Student: How does a binder grip a site built largely from β-strands, where backbone groups need hydrogen-bond partners and oily side chains lie among charged ones? The target is a gamma-butyrobetaine hydroxylase-like N-terminal domain-containing protein from Hyphomonadaceae, possibly just one domain of it.

Target sequence: MSIHVWPVSLAFSKSKRVLTIKYDDDTEYSIPFSQLRLNSPSAEVQGHGSGPKPPPPVIADTLTIEKADRVGRYAVRLHFSDGHSSGLFTWSYLRELGEKHLN

Starting minibinder: SEFQFDKSKSAKENIKAMEEAIKEMGFALAIYFTDEKDEIVKAIVYIYDENAPGGFKPVEVEVNQ

Predicted starting complex, target first:
């Protein structure tokens, strides 16, 4: 699996409530904040190993992302306005979300 | 080096200019936050530094109102 896809920029738009991420191969994706929250790669969303999955979080229309911290070389931690900050989003995971037709 | 936004330009124009400067200088990543008026309120640039953990260090960009 290639890990050489690198983001050039992440732009968090409060007015549009989307993250726009541009990669070094000139691809660009816009991912709604709600989709990032629903698909957060944290135990609170994905569950613990083989156990039952938790119920989906309730997402307010006003949800924003207030802070983003780079974690290691390949990920960013997103801080949502509802207090959720336990998901570490890798560059490849963000690309995967951007490529999916998430409705 | 110092990064300053041009108040006479839109956020989109400033972001594009910064991305071009980053590519020219060899920076890896910029992270931007815009408000309800599409004005940039926060930006962070990670600059290549072989001695930093992960090979990059953050430099907060000054955002003038």
């Amino acid at each position: 699996m290639s890990i050489h896809v690198w983001p050039v920029s992440l732009a968090f738009s409060k007015s549009k409530r989307v993250l726009t991420i541009k990669y070094d191969d000139d691809t660009e994706y816009s991912i709604p904040f709600s989709q990032l929250r629903l698909n957060s790669p944290s135990a609170e969303v994905q569950g613990h190993g083989s156990g039952p999955k938790p119920p989906p979080p309730v997402i307010a229309d006003t949800l924003t992302i207030e802070k983003a911290d780079r974690v290691g070389r390949y990920a960013v931690r997103l801080h949502f306005s509802d207090g959720h900050s336990s998901g570490l989003f890798t560059w490849s995971y963000l690309r995967e979300l951007g490529e999916k037709h998430l409705n | 080096s110092e990064f300053q936004f041009d108040k006479s330009k839109s956020a989109k124009e400033n972001i594009k200019a910064m991305e071009e400067a980053i590519k020219e200088m060899g920076f890896a990543l910029a992270i931007y936050f815009t408000d309800e008026k599409d004005e940039i309120v926060k930006a962070i640039v990670y600059i290549y530094d072989e001695n930093a953990p992960g090979g990059f260090k953050p430099v907060e960009v000054e955002v003038n109102q």

Tutor: This binder pairs its first strand with the target's, backbone to backbone: A30, Y32 and T34 hydrogen-bond along the target's V8, L10, F12 and K14, with side chains resting against the neighboring surface. Every structure here is computed, and each effect comes from a model's assessment of the predicted interface, with nothing measured. Each variant is compared with the parent sequence, the best design up to that point.

Student: What happens with A28N, L29V, E36R and Y46Q?

Tutor: Predicted affinity falls. The binder's L29, on the pairing strand, lies against the target's P7, V8, S9 and W91, while the shorter valine reaches only P7. The new loop arginine also sits near the target's like-charged R17. Lost hydrophobic contact is a plausible cause, though the edits are not separated.

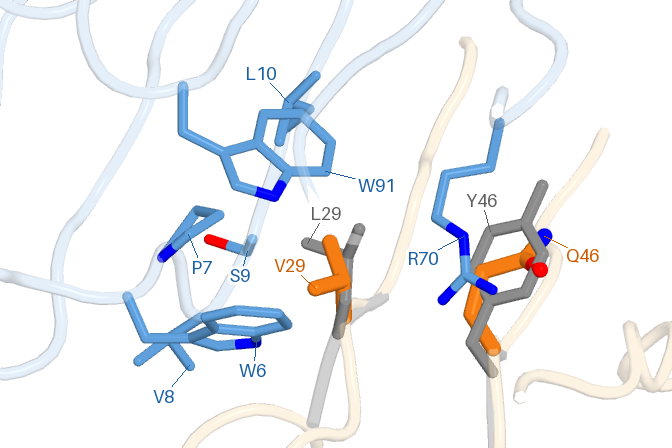
L29V and Y46Q near the target's P7, W91 and R70, with old side chains gray, new ones orange and target residues blue. The close-ups each come from a single predicted structure, whose polar contacts are dashed; only those that persist from model to model count as bonds in the text.

Student: And K12R with T34I?

Tutor: The pair is predicted to be helpful and enters the parent sequence. In the binder's helix, K12 has no lasting partner, whereas R12 forms a salt bridge with the target's E28. On the strand, I34 keeps the backbone bonds and trades threonine's extra hydrogen bond for contact with the target's S13. Either edit could be responsible.

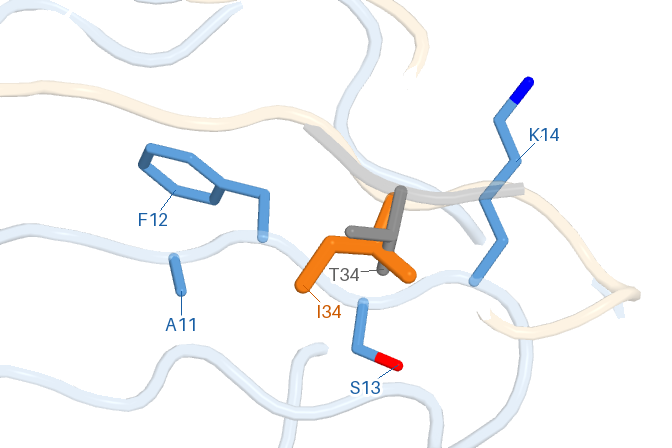
T34I beside the target's F12, S13 and K14.

Student: What does E19Q do?

Tutor: It scores above the parent sequence and is kept. The helix glutamate bonds to the target's S9 and forms a salt bridge with its K22; glutamine instead hydrogen-bonds to the backbone of V8. An amide can donate to a backbone carbonyl, which a carboxylate cannot, and that may explain the gain.

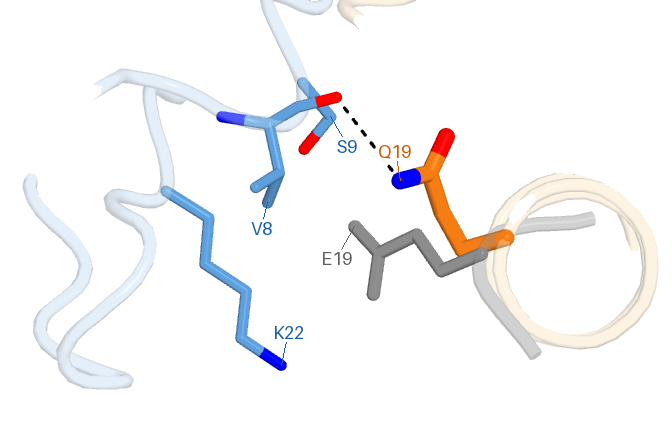
E19Q among the target's V8, S9 and K22.

Student: How about F27L, L29K, G54Q and F56H?

Tutor: Together they are predicted to be harmful. The binder's position 27 loses the target's W6, H56 only grazes R70, and K29 merely skims the patch that leucine covers. A charged amine probably suits that oily patch poorly. Q54 gains contact with the target's G72, apparently too little to compensate.

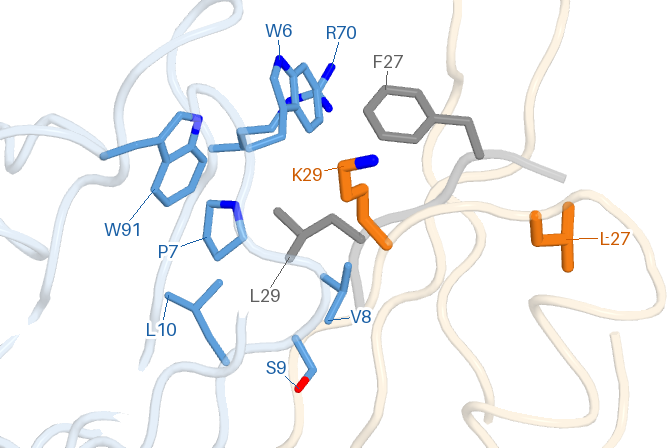
L29K and F27L near the target's W6, P7, V8 and W91.

Student: What about A17I, A21V, A28D and A43V?

Tutor: Predicted affinity rises, and all four are carried forward. A28, on the pairing strand, hardly meets the target, but D28 forms a salt bridge with the target's R70, whose backbone also gains a hydrogen bond from the binder's Y46. The other edited positions stay off the interface and might firm up the binder's core. The charge pair is an appealing explanation, but it is not isolated.

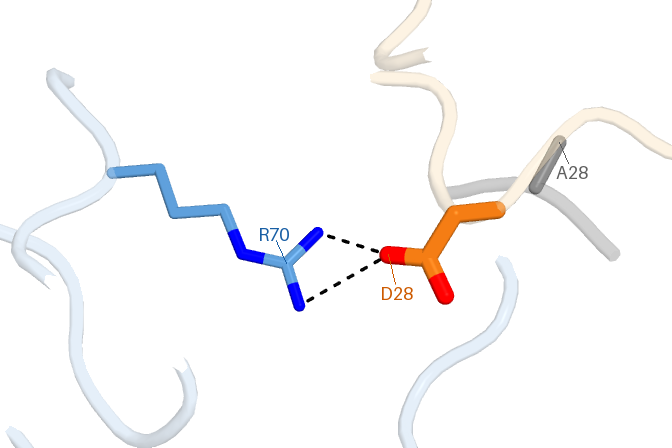
A28D with the target's R70.

Student: Suppose we take A30I, F33M, I34E and F56L?

Tutor: That variant scores below the parent sequence. The edited strand residues keep their backbone bonds, and M33 still touches the target's F12. However, E34 gives up the target's S13 and L56 its R73, while the binder's R12 salt bridge and Q19 bond to V8 disappear. Intact strand pairing does not seem sufficient.

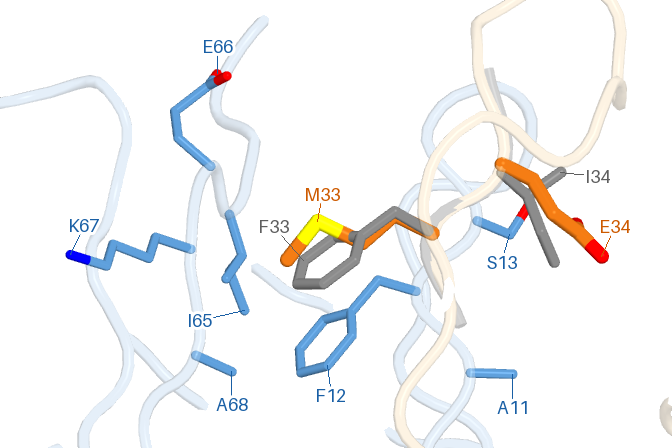
F33M and I34E near the target's F12, S13, E66 and K67.

Student: F33W together with Y46M?

Tutor: Predicted affinity drops. Tryptophan spreads further, adding the target's I65, E66 and A68. But methionine, on the binder's second strand, lacks tyrosine's hydroxyl and loses the bond to the target's R70 backbone. The binder's D28 salt bridge and L29 contact with W91 go too, and these losses may outweigh the added surface.

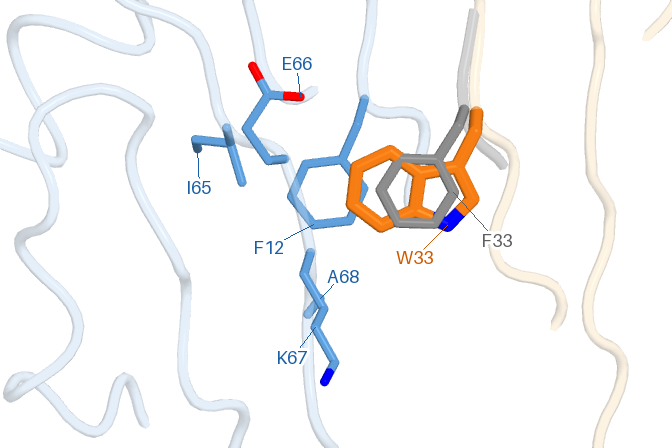
F33W against the target's F12 and I65 through A68.

Student: How do R12E and F56W fare?

Tutor: They are predicted to be harmful. The binder's E12 now faces the target's E28, replacing attraction with likely repulsion. On the binder's third strand, F56 rests against the target's R70 and R73, which the larger tryptophan only brushes. Both changes could contribute.

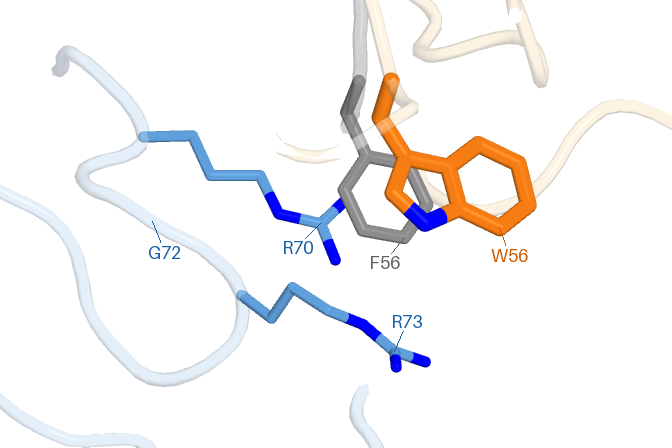
F56W near the target's R70, G72 and R73.

Student: What of A30W alone?

Tutor: Predicted affinity falls sharply. Tryptophan keeps the backbone bonds to the target's V8 and L10 and adds contact with S9, but the binder's Q19 loses V8 and S9, and its R12 loses the salt bridge. I infer that bulk here crowds the binder's helix away from its partners.

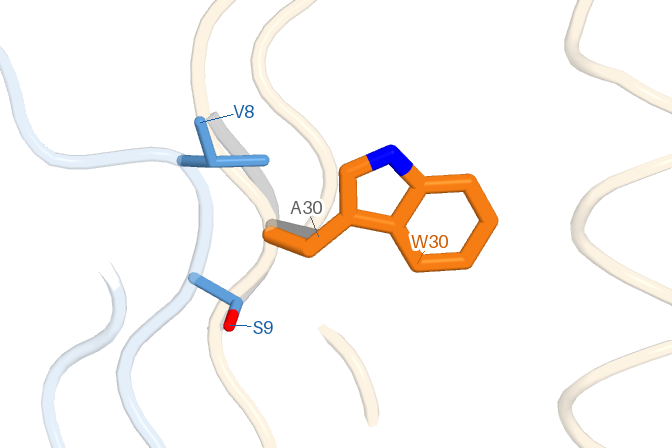
A30W beside the target's V8 and S9.

Student: And D28Y, L29T, A30I and I34T?

Tutor: The variant scores far below the parent sequence. Y28 cannot form the salt bridge to the target's R70, T29 gains hydrogen bonds to W6 and P7 but abandons W91, and T34 loses S13. With position 30 enlarged, the binder's Q19 again loses its bond to V8. No single edit can take the blame.

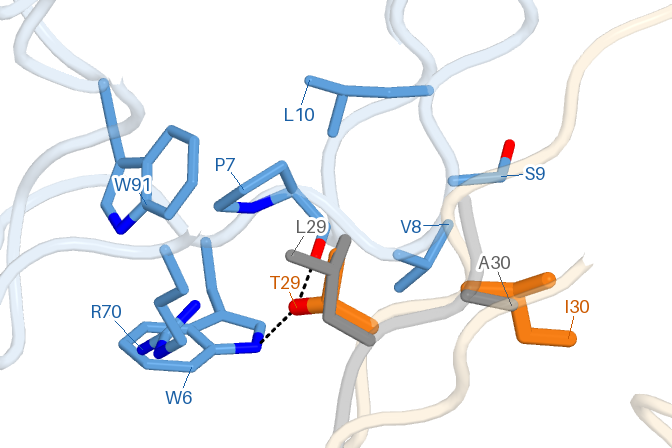
L29T and A30I near the target's W6 through L10 and W91.

Student: What does K57R change?

Tutor: It is predicted to be harmless, with no gain, so lysine stays. Neither side chain at this third-strand position keeps contact with the target, and the charge is the same.

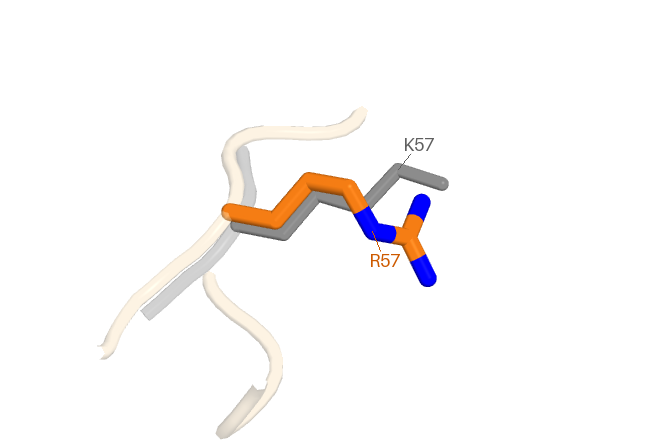
K57R, with no target residue near enough to draw.

Student: What about E20R?

Tutor: Predicted affinity is essentially unchanged, and glutamate stays. This helix position has no regular partner on the target before or after, which probably explains why even a charge reversal is tolerated.

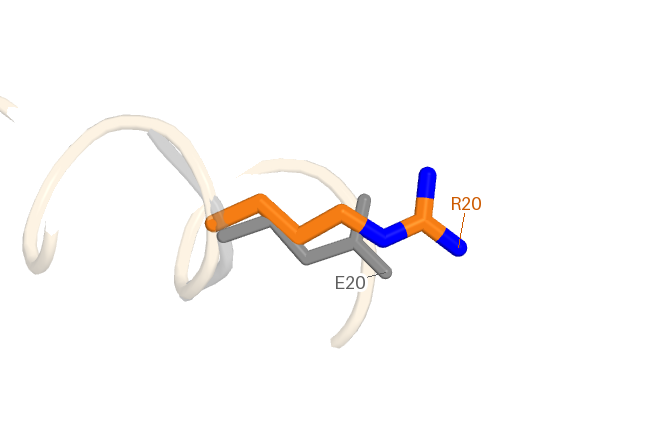
E20R, with no target residue within drawing range.

Student: How does L29W with Y32I do?

Tutor: The pair is predicted to be very harmful. W29 retains the target's P7, V8 and W91 and reaches L10 and R70, but the binder's I31 loses L10 and its Q19 lets go of the V8 backbone. I32 keeps the strand pairing and the target's A11 while losing S9. Crowding at 29 or the missing ring at 32 could each matter.

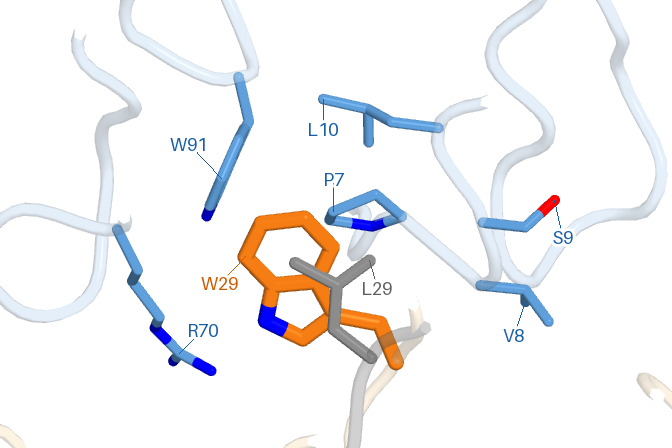
L29W among the target's P7, V8, L10, R70 and W91.

Student: And R12K with Q19D?

Tutor: This scores about level with the parent sequence, which stands. K12 here makes the salt bridge to the target's E28, so either positive residue seems able to serve. D19 loses the backbone bond to the target's V8 but touches that residue and hydrogen-bonds to S9. Glutamine's advantage over glutamate therefore cannot simply be its lack of charge.

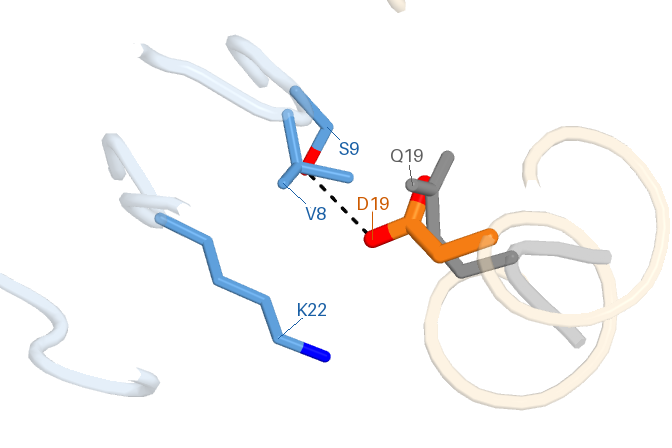
Q19D near the target's V8, S9 and K22.

Student: What happens with Y32L?

Tutor: Predicted affinity falls steeply. Tyrosine lies across the target's S9 and A11; leucine retains A11 and the backbone bonds but misses S9, and the binder's Q19 loses its bond to V8. This edit stands alone, so tyrosine itself matters in the model, perhaps because its broad ring covers the strand and supports the neighboring helix.

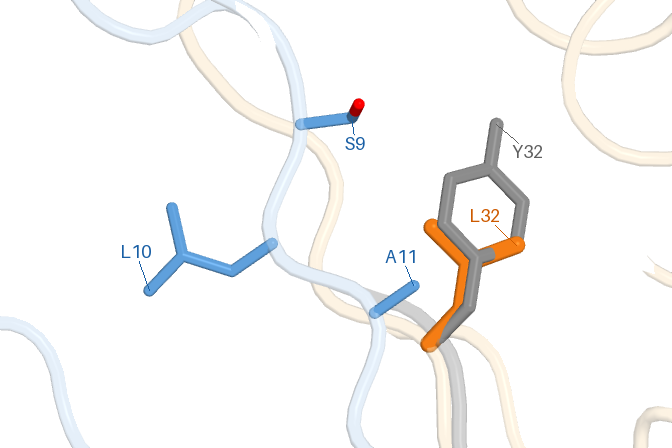
Y32L over the target's S9, L10 and A11.

Student: How about Q19L, F33Q, D35T and Y46Q?

Tutor: That set is predicted to be strongly harmful. L19 cannot hydrogen-bond through its side chain, and Q46 scarcely reaches the target's R70. Q33 exchanges contact with the target's F12 and K67 for a bond to the E66 backbone, probably a poor trade beside an aromatic ring. Loop position 35 remains peripheral.

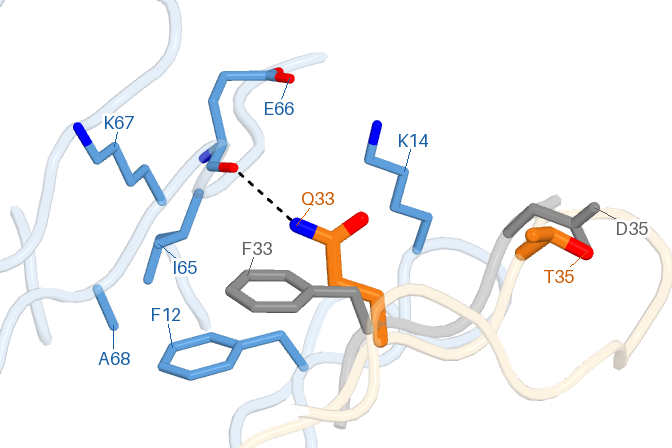
F33Q and D35T near the target's F12, K14 and E66.

Student: What about Q19W, A30L, D35Y and F56D?

Tutor: The variant scores far below the parent sequence, and the model cannot place it reliably, so new contacts cannot be read. It removes the binder's Q19 amide, enlarges A30 and puts a carboxylate where F56 meets the target's arginines. Crowding is possible, but that is a guess.

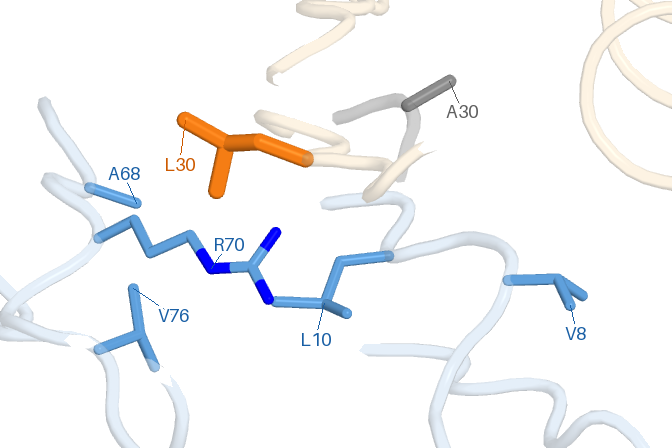
A30L, with the variant overlaid on the parent sequence's pose, near the target's V8, L10, A68, R70 and V76.

Student: And D28P, L29I, E36D and D38A?

Tutor: Predicted affinity drops a long way. P28 forfeits the salt bridge to the target's R70, and proline generally fits strands badly. I29 keeps the target's P7 and W91 but loses V8 and S9, while D36 only skims K14. Position 38 is marginal either way. The damage may well be shared.

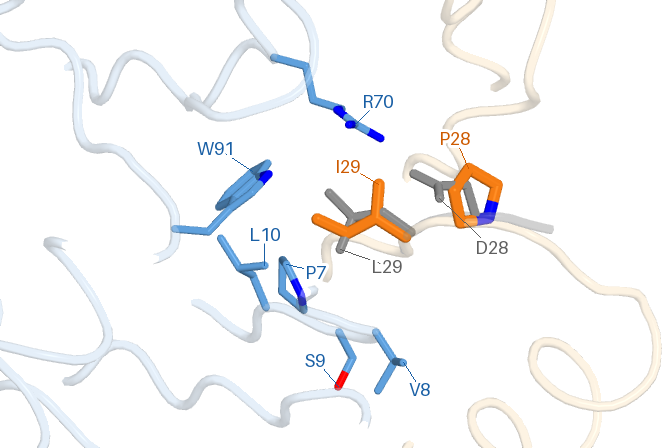
L29I and D28P near the target's P7, V8, R70 and W91.

Student: What do E36R and F56L do?

Tutor: They are predicted to be harmless, with no improvement, so neither is kept. R36 still touches the target's K14 despite their like charges, and L56 holds R70 while losing R73. Both positions appear to have some latitude.

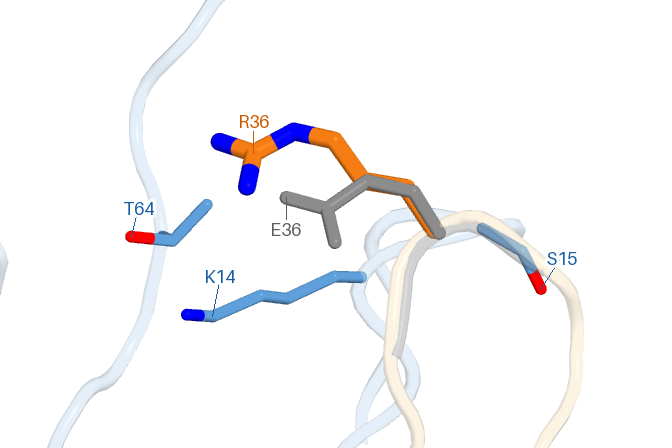
E36R near the target's K14, S15 and T64.

Student: Which design comes out best overall?

Tutor: The one carrying K12R, A17I, E19Q, A21V, A28D, T34I and A43V. It scores far above the start, and its interface is predicted with confidence.

Final sequence: SEFQFDKSKSARENIKIMQEVIKEMGFDLAIYFIDEKDEIVKVIVYIYDENAPGGFKPVEVEVNQ

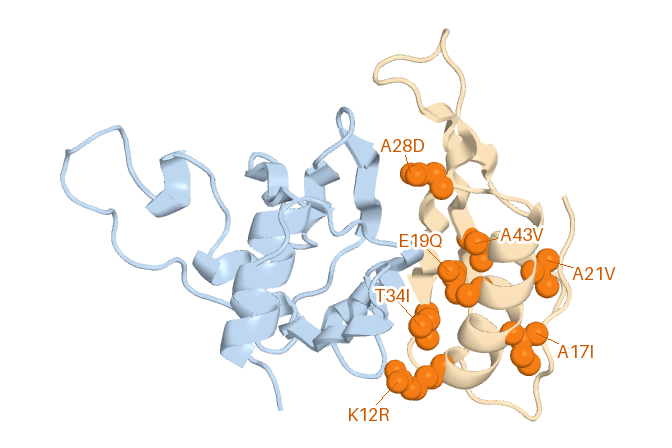
The whole final complex, with the target pale blue, the binder pale orange and side chains that differ from the start as orange spheres.

Student: So what does this target want from a binder?

Tutor: The predictions favor a strand paired with the target's V8 through K14, with a small residue at binder position 30 and tyrosine at 32; single edits give the clearest support for those side chains. Combined edits suggest keeping leucine at 29 against the target's P7 and W91, phenylalanine at 33 against its F12, and isoleucine at 34 beside its S13. The binder's I31 adds hydrophobic contact, though it is never varied.

Around that strand, the predictions favor a positive residue at binder position 12 facing the target's E28, and a hydrogen-bonding residue at 19, with glutamine ahead of glutamate. The target's R70 is best met by aspartate at 28, tyrosine at 46 and phenylalanine or perhaps leucine at 56. Binder positions 20, 36 and 57 look tolerant.

They argue against bulk at 30, leucine or isoleucine at 32, polar replacements at 29 or 33, and an acid facing the target's E28. They also discourage enlarging a side chain just to touch more of the target when neighboring contacts are lost in exchange.